A nanobody against zebrafish leucine-rich repeat-containing protein 39

An arginine stood out at this site on leucine-rich repeat-containing protein 39 (lrrc39) of Danio rerio, a long, positively charged side chain at the head of an acidic loop. The starting nanobody laid a tryptophan against it. All structures and binding effects described here were computed, and only experiments could confirm them.

Target sequence: MTGVTVCCGTVNSIKALWETRIKKTKDDLKKEKEQKDRRAVGRLTGAWEDRIILAKLKEKIVTEEGRVILRIEKEEWKTLPPALVQLSQIQEWQLHRIGLQRIPRFISSFQSLIVLDLSRNSVTEIPKEIGKLTRLRELLLSYNRVSYVPEELGCCENLEKLELAMNRDLDELPTQLSNLKKLSHLDLSMNQFTTIPDCVVNLPSLEWLDMGSNILETLPDNIHRMEKLHTLWLPRNELEYLPDNISRMKSLDTLVLSKNKLRDIPPLMEGMSNLRFVNFRDNPLTYDVTLPDLNEDVEEEENDREMFGREFMNFYIQEARKRGSQNFTSVLNVMLEGVSETA

Starting nanobody: EVQVVESGGGLVQPGGSLRLSCAASGFTFSRYSYAMAWYRQAPGNQHERVAIITSGGSTNYPDSVKGRFTISRDNAKNTGYLQMNSLKSEDTAVYYCAARYWSETGYRPEYDYWGQGTQVTVSS

The predicted pose of the binder on its target:
Amino acid sequence: MTGVTVCCGTVNSIKALWETRIKKTKDDLKKEKEQKDRRAVGRLTGAWEDRIILAKLKEKIVTEEGRVILRIEKEEWKTLPPALVQLSQIQEWQLHRIGLQRIPRFISSFQSLIVLDLSRNSVTEIPKEIGKLTRLRELLLSYNRVSYVPEELGCCENLEKLELAMNRDLDELPTQLSNLKKLSHLDLSMNQFTTIPDCVVNLPSLEWLDMGSNILETLPDNIHRMEKLHTLWLPRNELEYLPDNISRMKSLDTLVLSKNKLRDIPPLMEGMSNLRFVNFRDNPLTYDVTLPDLNEDVEEEENDREMFGREFMNFYIQEARKRGSQNFTSVLNVMLEGVSETA
Amino acid sequence: EVQVVESGGGLVQPGGSLRLSCAASGFTFSRYSYAMAWYRQAPGNQHERVAIITSGGSTNYPDSVKGRFTISRDNAKNTGYLQMNSLKSEDTAVYYCAARYWSETGYRPEYDYWGQGTQVTVSS
């Protein structure tokens, strides 16, 4: 039962302390039951319940890689009891599929928290007290019911990873989110965002962004301000055009644009030398372009290049220039007429 | 049975106003995570999204109609609206209402509902 591999005896000491407390609680309960036989003692029921709940919570403590973790999975805990504050040295909460409906306001007592993983619950609200967790590095709330993110999340100055995928009514973020100077990973997929919020564009350290399965129609013209972004997931949106400034995203390595409404590829993207993976599958591109097949005798699964990859992108751009010398005026006129109708 | 029905189209002079309605039946906007959107299509042109309102109430418009069109919804009446002001001849099109569905597992296009459209004609 002493699985501590780090020189910190905190985990072993915590387990030993809790085991002693569990035993004492059971002994006390036995004495109280004997008194209850002679009279009703309603006030002891509350204290007894707190000791039992705390004992159950202590059984959920594990130690991995030197971290003290509260781990509960697939066991119903719609709320977390205030007695949990007695375990404020916990560094991670891993609470999955427990039916949790809210993050308790006493979360602020957990000043040692580094990871708060509440994925796949029923959380509707992030309390403002989240802003007191200045050591927090990861906040994972995917597959919940969060519809509002408090501005105080911007106070979590050490936050590196934020996941809010599949919070199906989430459609905006507070401007203060741009205060997260260390945020490098942001998952906003499967929500109802209609644009990339300005606060996301202004995140200075963001390296990875997923906004797939939203309802984006355009990207911001200033998207190139995301200087450290190397991975951008935008599949299953309604993007009709890419801003020309996308070509100025110098760190971009991976760009997924599948299942959008894109008609064209900005020609300047040909110069994006860092772009290794780009996916245009399932877009209504104006020109029907087929890459030359160098191995015609081989009919295997090497066809992953269809509307995919940098080779396709560059070939499409070159073909569009060729066909555009004859058809460019007509395509441009249709685009200009469409803009004139919408403008 | 589930459906959406547009109404309120018609003939209007440039500078005029119209209010389109999108009445839903067979489902309730507020019970499910539906976004409501308006699309338009003029002859020879592609569908263009002109307004969207999310289940959370956020709205978005393309530059061509921003400031002139306003989308709203009344969940009690299970109805969405598009207020179109300062209409131009370029706004002449068939306008379609769409209800876009989000499930617990994400966007579910097989549960999207589209109206049959209502004609808006802007001419002097």

Numbering is sequential along each chain and follows no antibody scheme. Residues numbered above 124 are the target's, and the rest are the binder's unless stated otherwise. Each variant was made from the parent, the best design up to that point.

1. The first variant combined S33H, S58H, W102Q and S103D. Ser33 had hydrogen-bonded to Arg168 and Asp169, and Ser58 to Asp171. In CDR3, Trp102 had rested against Arg168, Asn191, Gln192 and Ile215, while Ser103 grazed Met166 and Arg168. Predicted binding was essentially unchanged, and the parent stayed. His33 kept the serine's partners, His58 bonded to Glu172, and Gln102 bonded to Arg168 and the backbone of Met190 and Asn191. These polar contacts may have offset the loss of the aromatic ring.

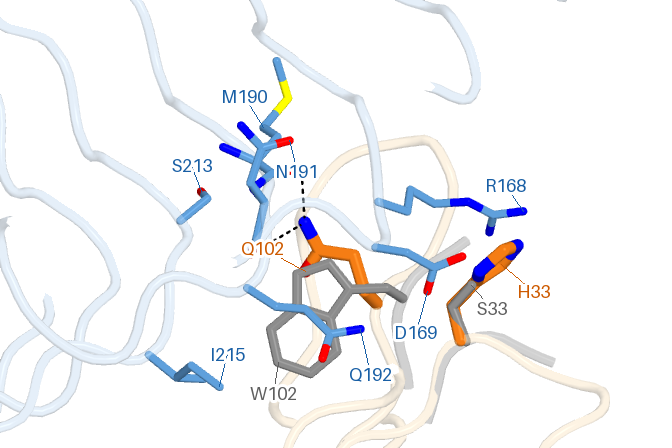
W102Q and S33H near the target's Arg168, Asp169, Met190 and Asn191, with old side chains gray, new ones orange and target residues blue. Throughout, dashed lines are the polar contacts of just the one model drawn; the description keeps to bonds found in a majority of the models.

2. S103G and T105S trimmed CDR3 residues that had only brushed Met166 and, respectively, Arg168 and Met190. Computed binding held level, and neither substitution was kept. The smaller residues made the same glancing contacts, suggesting that these side chains contributed little.

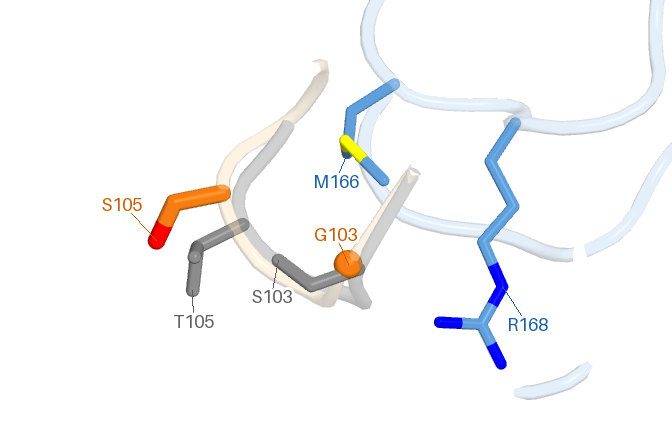
S103G and T105S beside the target's Met166 and Arg168.

3. S33E, T54D, R100I, W102N and G106W spanned all three CDRs. Ser33 and Trp102 had shared Arg168, Thr54 had hydrogen-bonded to Asp171, Arg100 had formed a salt bridge with Glu238, and Gly106 had skimmed Met166. Predicted binding was greatly reduced, and the variant was dropped. It could not be placed reliably on the target. New carboxylates facing Asp169 and Asp171, the missing positive charge and the missing ring were all plausible causes.

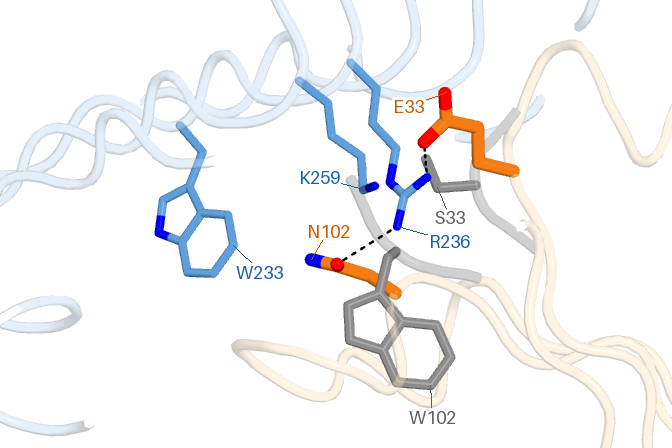
W102N and S33E with the target's Trp233, Arg236 and Lys259, the parent laid onto the variant's pose.

4. R31S, Y32G and G56K were joined to S103G and T105S. Arg31 and Tyr32 in CDR1 had made no lasting contact, Gly56 in CDR2 had lain at the fringe of Asp169 and Asp171, and Ser103 and Thr105 at the fringe of Met166. Computed binding went up sharply, and this variant became the parent. Lys56 formed salt bridges with Asp171 and Glu172 and hydrogen-bonded to the backbone of Ser147, while the Gly103 backbone bonded to Arg168. An ammonium group reaching into the acidic loop was the likeliest explanation, since the CDR3 pair alone had been neutral, but its effect was not separated from those of the CDR1 substitutions.

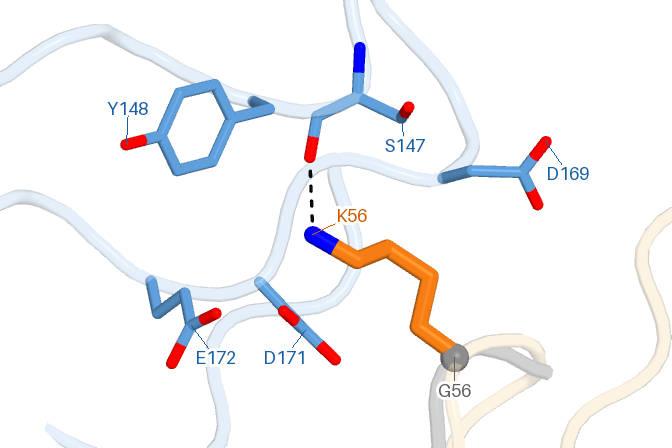
G56K among the target's Ser147, Asp169, Asp171 and Glu172, with the parent superimposed on the new pose.

5. Y111F removed the hydroxyl from a CDR3 tyrosine that had no stable partner on the target. Predicted binding was reduced, so the tyrosine remained. Phe111 settled against Ile215 and Glu238, while framework Arg49 traded its salt bridge with Glu238 for one with Glu217, and Trp102 lost its hydrogen bond to the Asn191 backbone. The new nonpolar contact may have cost more in disturbed polar interactions than it returned.

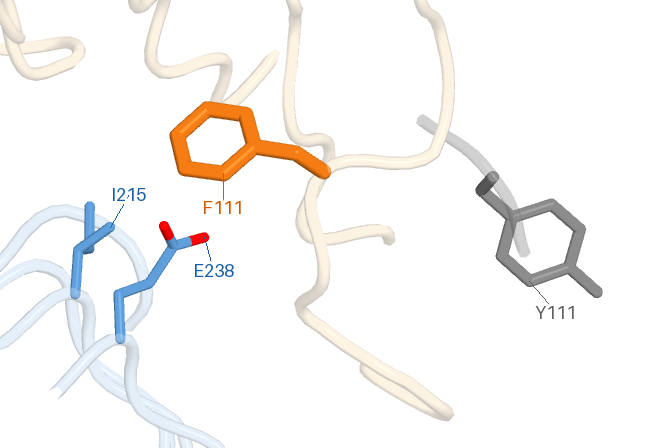
Y111F beside the target's Ile215 and Glu238, with the parent overlaid on the new pose.

6. I52F, T54N and W102T altered the middle of the interface. Ile52 had leaned on Thr194 and Ile215, Thr54 on Asp171 and Gln192, and Trp102 on the surface between Arg168 and Ile215. Computed binding went down steeply, and the parent was retained. No dependable pose emerged. Because glutamine had been tolerated at position 102, losing the ring seemed an incomplete explanation. Threonine may have been too short to compensate, or the CDR2 substitutions may have fitted poorly.

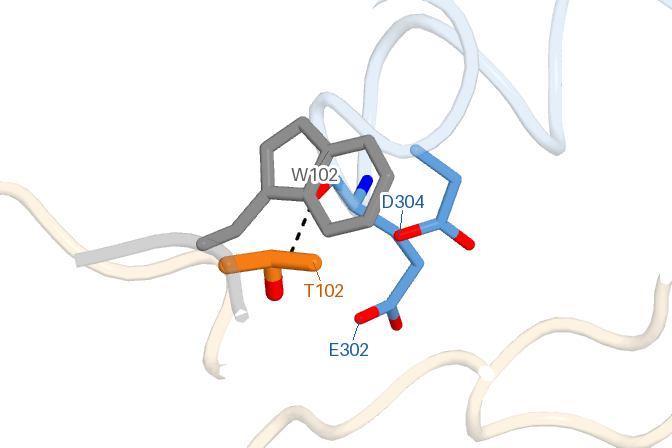
W102T with the target's Glu302 and Asp304, the parent laid onto the variant's pose.

7. A99R, S105Y and Y111F all fell in CDR3, where Ala99 and Tyr111 had lacked steady contacts and Ser105 had just reached Met166. Predicted binding was about the same, and none was carried forward. Arg99 found no partner, Tyr105 met the target's Leu29, and Phe111 again lay on Ile215 and Glu238. This time Arg100 lost its salt bridge with Glu238 and bonded to the Ser213 backbone. The accompanying substitutions apparently made up for Y111F.

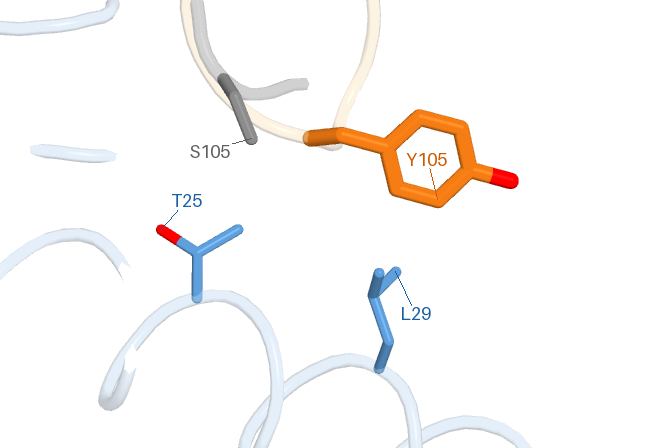
S105Y near the target's Thr25 and Leu29, with the parent superimposed on the new pose.

8. P62K in the framework accompanied S105Y and Y107W in CDR3. Pro62 had grazed Glu217, Ser105 had grazed Met166, and Tyr107 had held no regular contact. A slight improvement in predicted binding made this the parent. Lys62 formed a salt bridge with Glu240, whereas neither new aromatic residue engaged firmly. The added charge pair was therefore the most plausible source of the gain.

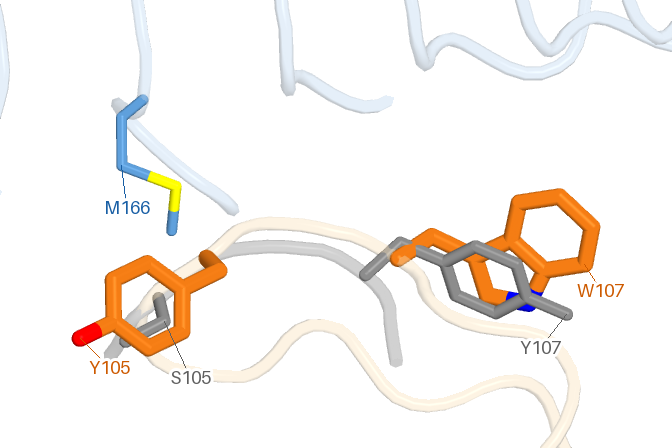
S105Y and Y107W with the target's Met166.

9. S58N, R100K and G103S came next. Ser58 had hydrogen-bonded to Asp171, Arg100 had paired with Glu238, and Gly103 had lain loosely by Met166 and Arg168. Computed binding went up, and all three were kept. Asn58 preserved the hydrogen bond while fitting more closely against Asp171, Lys100 preserved the salt bridge, and Ser103 stayed peripheral. Elsewhere, Ile52 gained contact with Thr194, Lys56 with Glu172 and Trp107 with Asn214, suggesting a snugger fit overall.

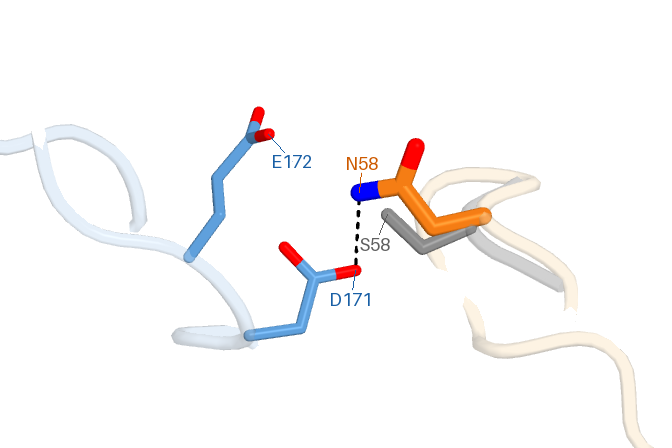
S58N beside the target's Asp171 and Glu172.

10. K62R, Y105T and Y111L replaced the lysine paired with Glu240, a tyrosine skimming Met166 and Met190, and a tyrosine without a steady partner. They left predicted binding much as it was and were not adopted. Arg62 bridged both Glu217 and Glu240, as a broad guanidinium group can, while Thr105 and Leu111 added no contacts. On an exposed surface, the extra charge pairing may have been worth little.

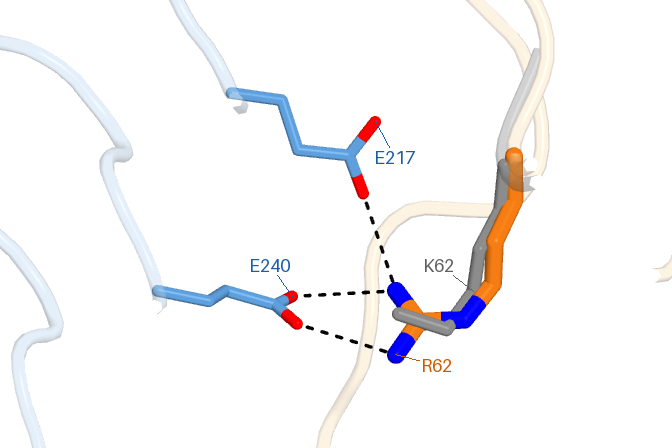
K62R with the target's Glu217 and Glu240.

11. K62R and Y111L were also made with Tyr105 left in place, again replacing the partner of Glu240 and the unengaged tyrosine. Computed binding scarcely moved, and the parent stood. Arg62 reached both glutamates, and Leu111 now touched the target's Ile14, Leu17 and Trp18. These N-terminal contacts had been absent from the preceding variant and brought no evident benefit.

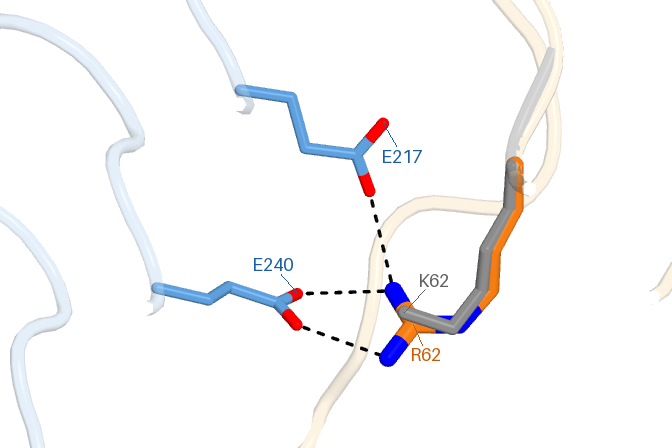
K62R near the target's Glu217 and Glu240, with the parent overlaid on the new pose.

12. S31G and G32Y changed CDR1 residues with no persistent contacts, and K100R changed the lysine paired with Glu238. Predicted binding was reduced, and the variant was set aside. Arg100 kept the salt bridge and the new CDR1 residues stayed unengaged, but Ile52 lost contact with Thr194. Together with variant 9, this hinted that lysine fitted position 100 better, although an altered CDR1 conformation could also have been responsible.

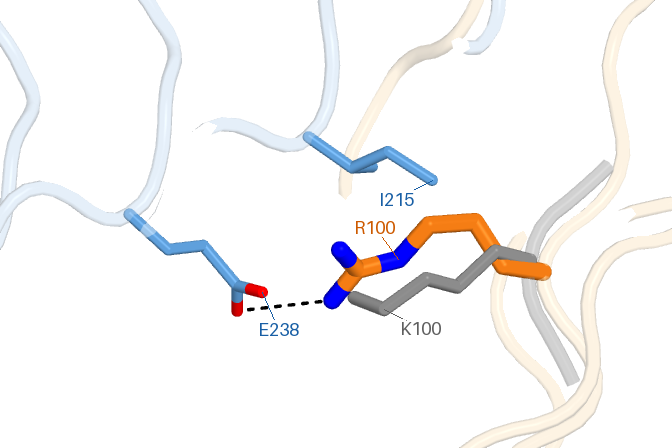
K100R beside the target's Ile215 and Glu238.

13. K56R was paired with E110S. Lys56 had engaged Ser147, Asp169, Asp171 and Glu172, while Glu110 in CDR3 had only approached Arg236. Computed binding went down markedly, and both substitutions were discarded. Arg56 reproduced the lysine's contacts and Ser110 made none that lasted, so the local contacts did not explain so large a fall. Farther away, Trp102 lost its hydrogen bond to Asn191 and its contact with Ile215, and Ile52 parted from Thr194. Either substitution might have shifted how the nanobody sat.

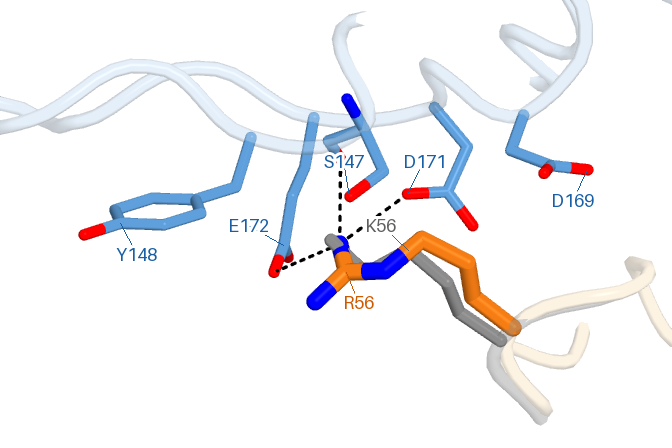
K56R among the target's Ser147, Asp169, Asp171 and Glu172, the parent laid onto the variant's pose.

14. K62R, A99T, Y105T and Y111L were made together. Lys62 had paired with Glu240, Tyr105 had brushed Met166 and Met190, and Ala99 and Tyr111 had no firm contacts. Predicted binding was slightly improved, and the substitutions were retained. Arg62 again spanned Glu217 and Glu240, while the other three gained no partners. Only A99T distinguished this variant from variant 10, so the small gain, unexplained by contacts, may have arisen indirectly at the base of CDR3.

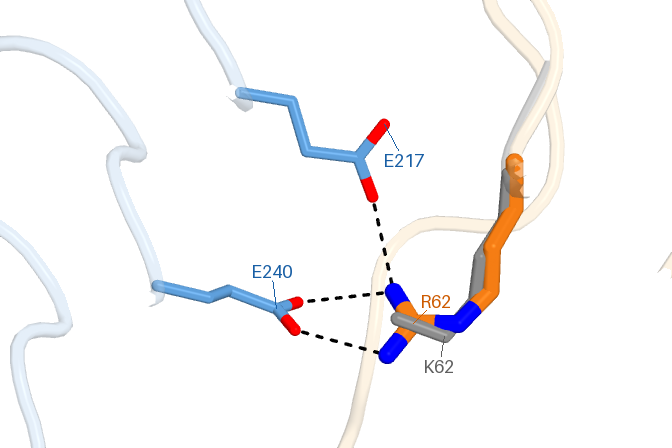
K62R beside the target's Glu217 and Glu240.

Variant 14 was the best design overall, with a confidently modelled interface and predicted binding greatly improved over the start. Its net substitutions were R31S, Y32G, G56K, S58N, P62R, A99T, R100K, Y107W and Y111L.

Final nanobody: EVQVVESGGGLVQPGGSLRLSCAASGFTFSSGSYAMAWYRQAPGNQHERVAIITSKGNTNYRDSVKGRFTISRDNAKNTGYLQMNSLKSEDTAVYYCATKYWSETGWRPELDYWGQGTQVTVSS

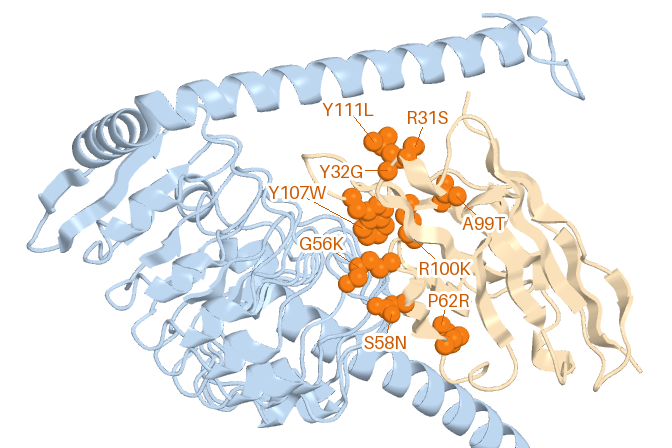
The whole final complex, with the target pale blue, the binder pale orange and side chains that differ from the start as orange spheres.

The predictions favored a binder that met this target's acidic patches with positive charge: lysine at 56 for Asp171 and Glu172, lysine or arginine at 62 for Glu240, and a basic residue, probably best lysine, at 100 for Glu238, supported by framework Tyr39 and Arg49. Small, neutral hydrogen-bonding residues (Ser33, Thr54, Ser55 and Asn58) suited the loop bearing Asp169 and Asp171. Between the charged patches, Trp102 covered the surface from Arg168 to Ile215, with Ile52 and Trp107 adding nonpolar contact around Ile215. Positions 103 and 105 accepted varied side chains.

The predictions disfavored Y111F on its own, and they strongly disfavored combinations that changed Thr54 and its interface neighbors while putting a short residue at 102. They also argued against replacing Lys56 and Glu110 together, the latter having paired with Arg236 in the final model. Added contacts alone were not enough, and the favored designs placed complementary charges around a preserved center of Ile52, Thr54 and Trp102.